A tryptophan, with its broad indole ring, lies on a helix at the site examined here on a transglutaminase from Hyphomicrobiales. The binder was a 64-residue minibinder with two helices.

Target sequence: MTITGKTSAPIGHVNFCRNNPTECKTSFSVDRAVKLSKSNWTQLININGHVNQSIRPITDKEQYRTEELWTYPASAGDCEDFALLKRRMLINVGWPETALLITVVREQNGNGHAVLTVRTDRGDLILDNQDPRILPWDQTPYHYIKRQAALHPATWTSIDDPR

Starting binder sequence: HPSARQKRRMLRTFLDNFLHNFGMLMEIVRDEGDESTAESVRAALREFLRIFARFFRNLLRRLQ

On the target, Trp41 and its helical neighbors Lys38, Thr42, Ile45, Asn46, Gly49, His50 and Gln53 were flanked by loop residues Leu36, Ser37, Arg122 and Pro132 to Leu135. All structures and effects below came from computational prediction, and real binding may differ. Each variant was made from, and compared with, the working design, meaning the best so far. Initially this was the starting binder, which could not be placed reliably on the target.

## Variant 1: position 40

Changing serine 40 to glutamate in the binder's second helix was predicted to be neutral. The added negative charge left the binding mode as uncertain as before, and the starting sequence was retained.

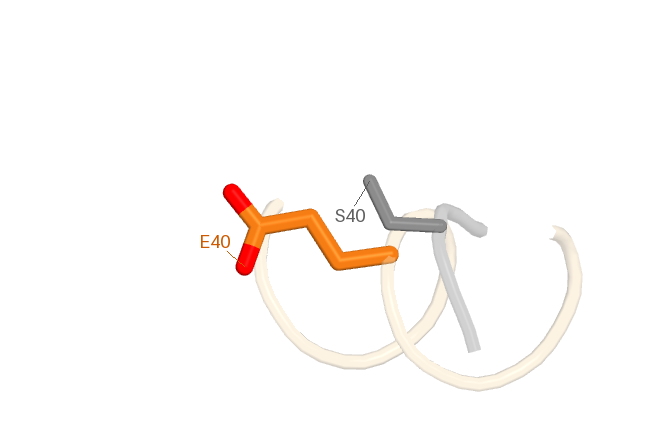
Serine 40 (gray) to glutamate (orange), with no target residue (blue in other close-ups) near enough to draw. These views use one predicted model apiece and draw its polar contacts as dashes; the text follows the consensus of the predictions, so the two can differ.

## Variant 2: positions 21, 40 and 42

Asparagine 21 to serine in the first helix, combined with serine 40 to glutamate and arginine 42 to alanine in the second, was predicted to be beneficial. The binder now took up a defined position, with the backbone of its Ser21 hydrogen-bonded to target Trp41. Its Glu40 and Ala42 made no lasting contact. Since the glutamate alone had been neutral, the gain probably required at least one of the other edits, but neither was isolated. All three were carried forward.

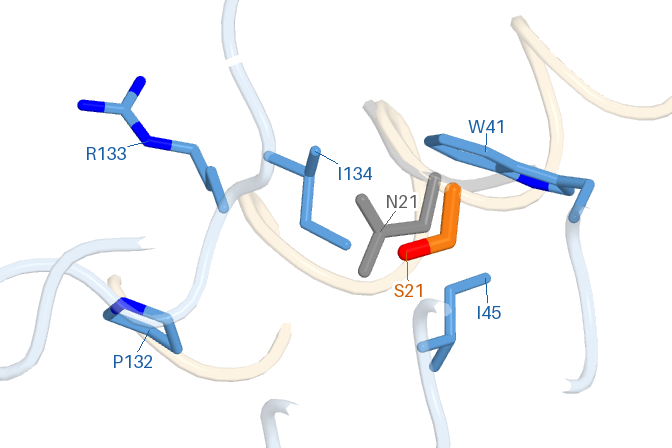
Asparagine 21 to serine, with target Trp41, Ile45 and Pro132 to Ile134.

## Variant 3: position 52

The prediction for phenylalanine 52 to tyrosine, in the second helix, was neutral. Neither ring engaged the target consistently, so the new hydroxyl had no evident partner there. Binder Ser21 gained contact with target Ile45, but the edit was not kept.

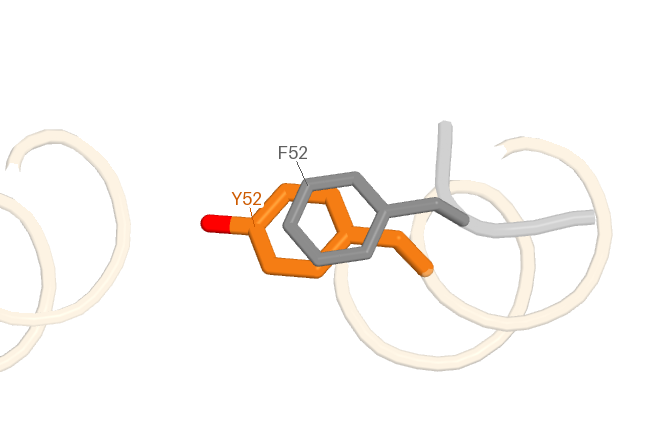
Phenylalanine 52 to tyrosine, with no target residue close enough to show.

## Variant 4: position 49

Leucine 49 to aspartate, also in the second helix, was predicted to be beneficial and entered the working design. Neither the hydrophobic side chain nor its acidic replacement made steady contact with the target, so the contacts did not explain the gain.

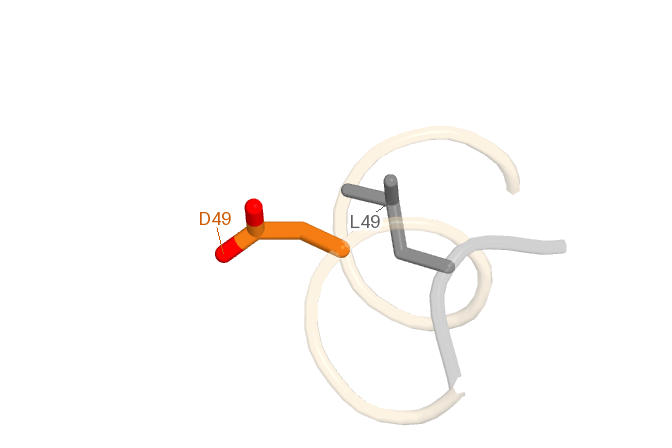
Leucine 49 to aspartate, with no target residue within drawing range.

## Variant 5: position 21

Editing serine 21 to lysine was predicted to be strongly deleterious. The serine had hydrogen-bonded through its backbone to target Trp41, whereas the lysine variant had no reliable placement. Such a close approach may leave room only for a small side chain, consistent with the uncertain placement of the earlier designs carrying asparagine. Serine stayed.

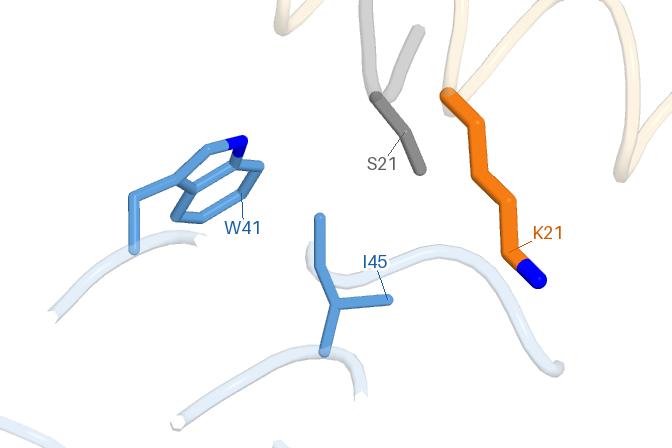
Serine 21 to lysine, overlaid on the earlier pose beside target Trp41 and Ile45.

## Variant 6: position 24

A large deleterious effect was predicted for methionine 24 to arginine in the first helix. Methionine had rested against target Trp41, and with arginine no convincing complex emerged. A flexible, nonpolar side chain probably suited the indole better than a charged group that is costly to bury. The edit was discarded.

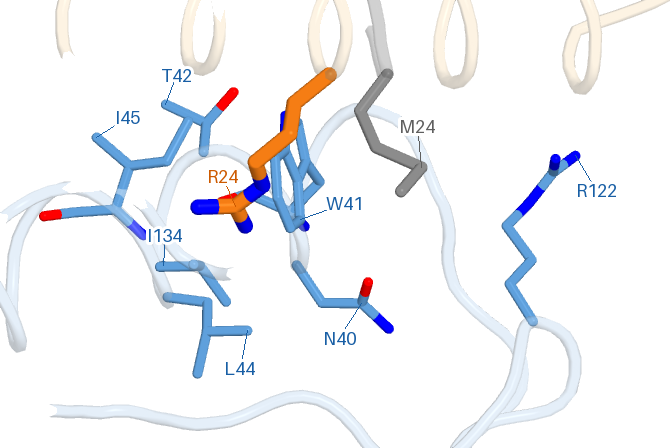
Methionine 24 to arginine, laid onto the earlier pose among target residues including Trp41, Ile45, Arg122 and Ile134.

## Variant 7: position 32

Glutamate 32 to leucine, late in the first helix, was predicted to be highly deleterious and was dropped. The glutamate had formed a hydrogen bond with the backbone of target Lys38. A leucine side chain cannot accept that bond, which may explain why the binder lost its defined position.

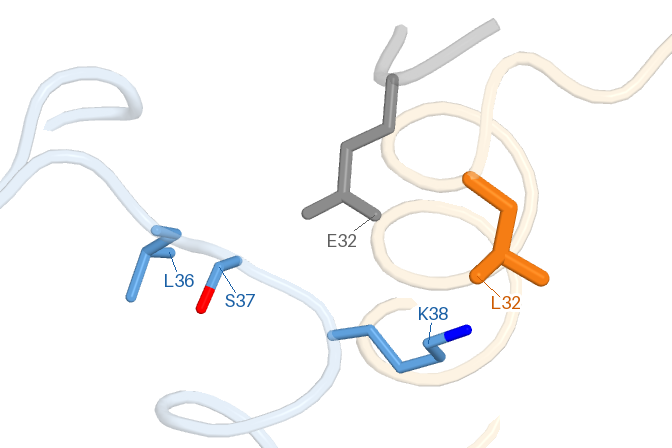
Glutamate 32 to leucine, superimposed on the earlier pose with target Leu36, Ser37 and Lys38.

## Variant 8: position 28

For isoleucine 28 to asparagine in the first helix, the prediction was strongly deleterious. Isoleucine had nestled among target Leu36, Ser37, Trp41 and Arg122, while the variant could not be placed with confidence. The polar amide was probably a poor substitute for a branched hydrocarbon against the tryptophan, and isoleucine was retained.

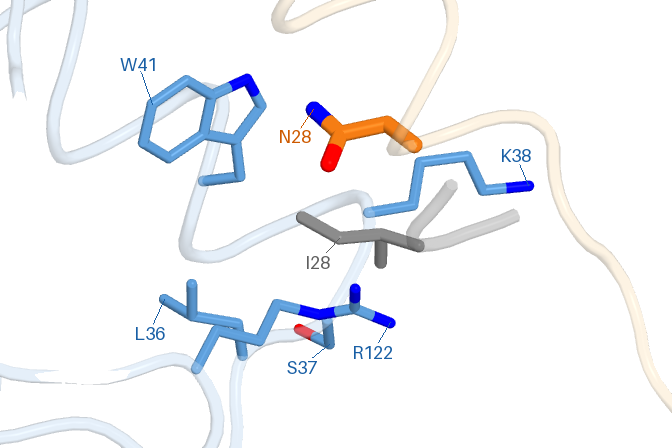
Isoleucine 28 to asparagine, overlaid on the earlier pose with target Leu36 to Lys38, Trp41 and Arg122.

## Variant 9: position 17

Changing asparagine 17 to glycine in the first helix was predicted to be strongly beneficial. Asparagine had lain against target Pro132 and Arg133, which glycine only grazed. Elsewhere, binder Asp16 gained contact with target Arg133, Ser21 with target Ile45, and Ile28 with target Lys38. Binder His20 and Ile28 lost contact with target Leu135 and Leu36, respectively.

Glycine usually costs helix stability, but here removing the side chain may have let the helix settle more favorably against the target. This variant became the working design.

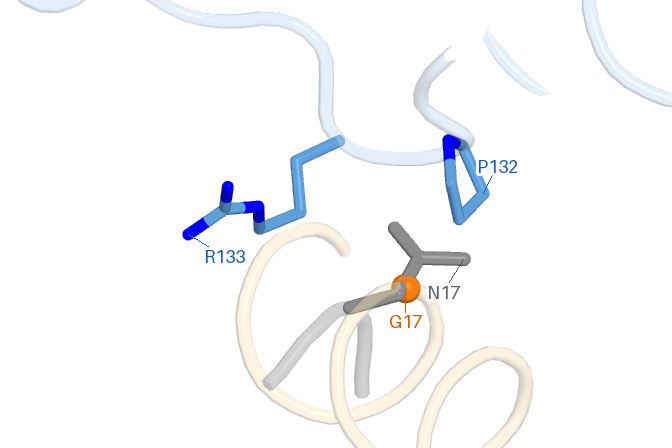
Asparagine 17 to glycine, beside target Pro132 and Arg133.

## Variant 10: position 55

Phenylalanine 55 to arginine in the second helix was predicted to be severely deleterious and was rejected. The ring had covered target Gly49 and Gln53, and arginine left the binding mode unresolved. A helical glycine exposes a shallow patch, which an aromatic ring probably filled better than a flexible, charged side chain.

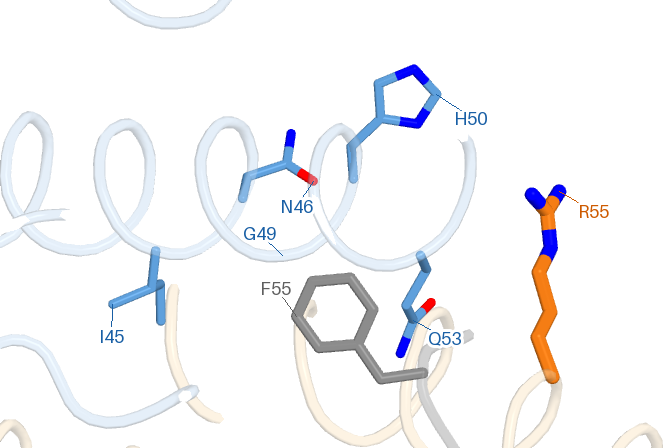
Phenylalanine 55 to arginine, laid onto the earlier pose with target Ile45, Asn46, Gly49, His50 and Gln53.

## Variant 11: position 58

The predicted effect of asparagine 58 to methionine, late in the second helix, was strongly deleterious. Asparagine had both touched and hydrogen-bonded to target Gln53, whereas methionine merely brushed target Gly49, Gln53 and Pro132. Binder Glu47 gained contacts with target Lys38 and Thr42, and His20 with target Leu135. However, binder Asp16, Leu25 and Ser36 lost their respective interactions with target Arg133, Trp41 and Lys38. Losing the polar pairing may have shifted the whole interface, and asparagine was kept.

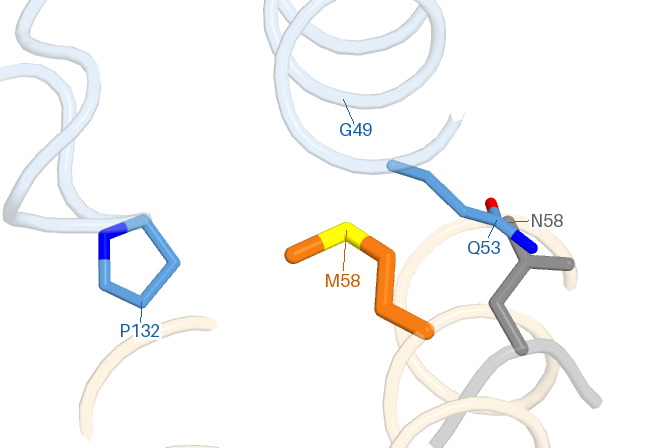
Asparagine 58 to methionine, with the old binder laid onto the new pose near target Gly49, Gln53 and Pro132.

## Variant 12: position 52

Editing phenylalanine 52 to methionine was predicted to be neutral. In the working design the ring now leaned on target Ile45, which methionine scarcely reached. Binder Phe55 gained contact with target His50 and a hydrogen bond from its own backbone to target Gln53, while binder Asp16 lost contact with target Arg133. These changes may have offset one another, and the working design was unchanged.

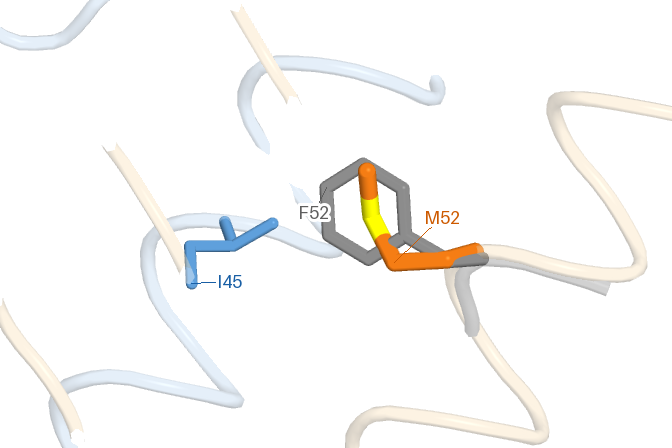
Phenylalanine 52 to methionine, next to target Ile45.

## Variant 13: positions 13, 17 and 52

Together, threonine 13 to alanine and glycine 17 to asparagine in the first helix and phenylalanine 52 to tyrosine in the second were predicted to be highly deleterious. Binder positions 13 and 52 lost steady contact with target Pro132 and Ile45, respectively, and the restored asparagine again lay against target Pro132 and Arg133. Binder Asp16 parted from target Arg133, and binder Ile28 exchanged target Lys38 for Leu36. Binder Glu32 traded its salt bridge with that lysine for a hydrogen bond to its backbone.

This partly reversed the rearrangement in variant 9, making the asparagine a plausible contributor, although the effects could not be separated. None of the edits was kept.

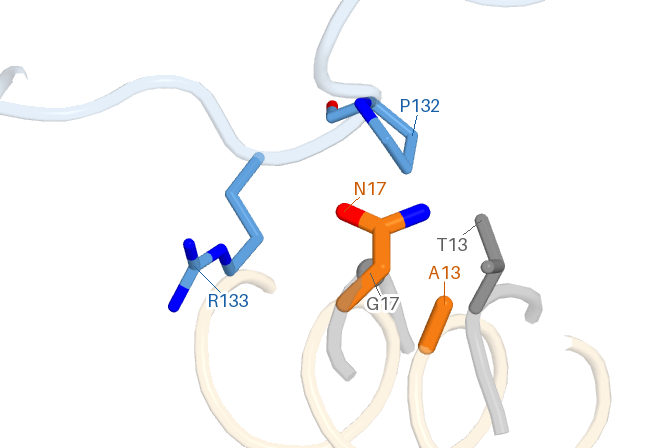
Glycine 17 to asparagine and threonine 13 to alanine, with target Pro132 and Arg133.

## Variant 14: positions 28, 54 and 55

Isoleucine 28 to glutamine, with arginine 54 to alanine and phenylalanine 55 to leucine in the second helix, was predicted to be strongly deleterious. The isoleucine had contacted target Ser37, Lys38, Trp41 and Arg122, the arginine had hydrogen-bonded to target Asn46, and the phenylalanine had covered target Gly49 and Gln53. With all three replaced, no dependable binding mode remained. The loss could not be assigned to one edit, and the set was discarded.

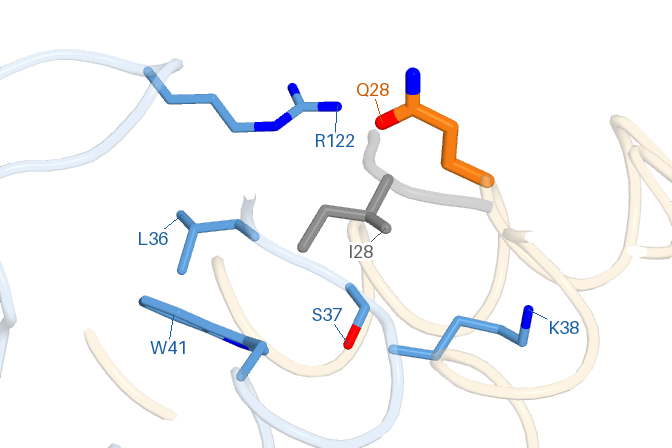
Isoleucine 28 to glutamine, superimposed on the earlier pose with target Leu36 to Lys38, Trp41 and Arg122.

## Variant 15: position 28

Isoleucine 28 to arginine was predicted to be severely deleterious. Without the isoleucine against target Trp41 and its neighbors, the binder could not be positioned reliably. Repulsion from target Lys38 and Arg122 may have contributed, but uncharged asparagine had also fared badly, so lost hydrophobic packing was the simpler inference. Isoleucine remained.

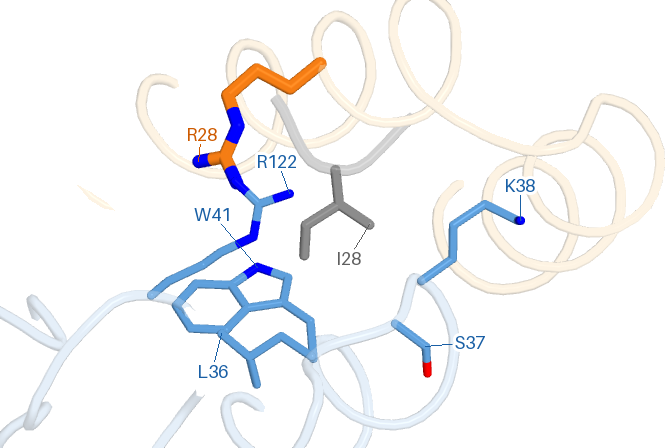
Isoleucine 28 to arginine, overlaid on the earlier pose with target Leu36 to Lys38, Trp41 and Arg122.

## Variant 16: position 40

For glutamate 40 to histidine, the prediction was strongly deleterious. Glutamate had only skimmed target Lys38, yet its replacement left the binder without a defined position. A negative charge near the lysine may have helped once the other edits were present, but so slight a contact did not account for the size of the loss. The edit was not adopted.

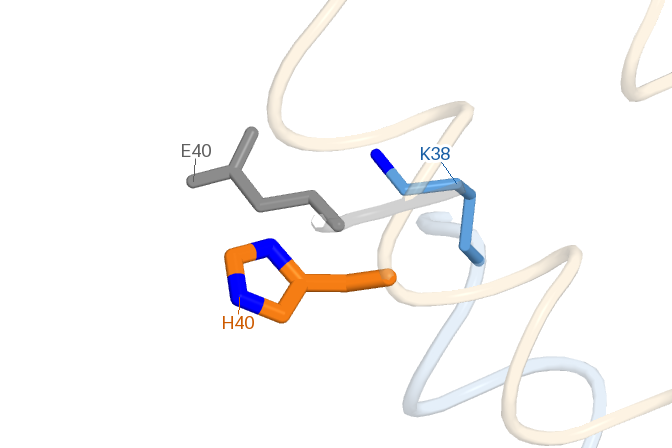
Glutamate 40 to histidine, laid onto the earlier pose near target Lys38.

## The resulting design

The best design was variant 9, with the sequence: HPSARQKRRMLRTFLDGFLHSFGMLMEIVRDEGDESTAEEVAAALREFDRIFARFFRNLLRRLQ

It carried asparagine 17 to glycine, asparagine 21 to serine, serine 40 to glutamate, arginine 42 to alanine and leucine 49 to aspartate. Relative to the start, these edits together were predicted to be strongly beneficial, and the interface was modelled with confidence.

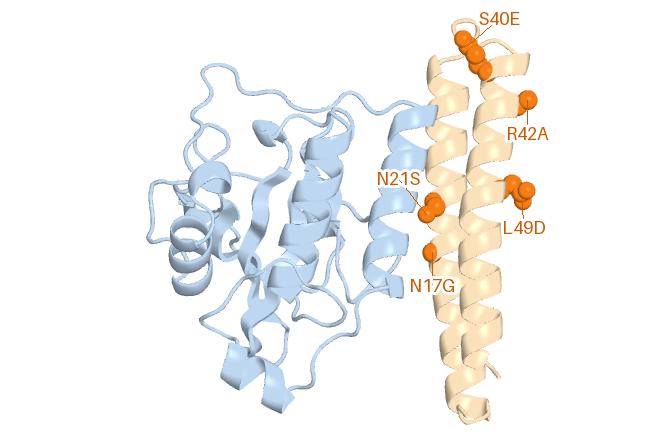
The final complex, with the target pale blue, the binder pale orange and side chains that differ from the start as orange spheres.

## What the predictions favored

The predictions favored hydrophobic side chains around target Trp41, supplied by binder Met24 and Ile28 alongside the untested Leu25. On the same helix they favored small residues: serine at position 21, facing target Trp41 and Ile45, and glycine at position 17, beside target Pro132 and Arg133. Binder Thr13, Asp16 and His20 contacted that loop, though none was tested alone. On the second helix, phenylalanine was preferred to arginine at position 55, over target Gly49. Binder Phe48, Ile51 and Phe52 extended the nonpolar face, with position 52 tolerating methionine.

Around this core, the predictions favored polar partners, notably binder Glu32 for target Lys38 and binder Asn58 for target Gln53. Binder Asp31, Ser36 and Arg54 paired with target Arg122, Lys38 and Asn46, respectively, but their separate contributions were unknown. Acidic residues were also favored at binder positions 40 and 49, for reasons the contacts left unclear.

The changes to avoid in the binder, according to the predictions, were larger side chains at positions 17 and 21, arginine at 24 or 55, polar or charged residues at 28, nonpolar replacements at 32 and 58, and histidine at 40.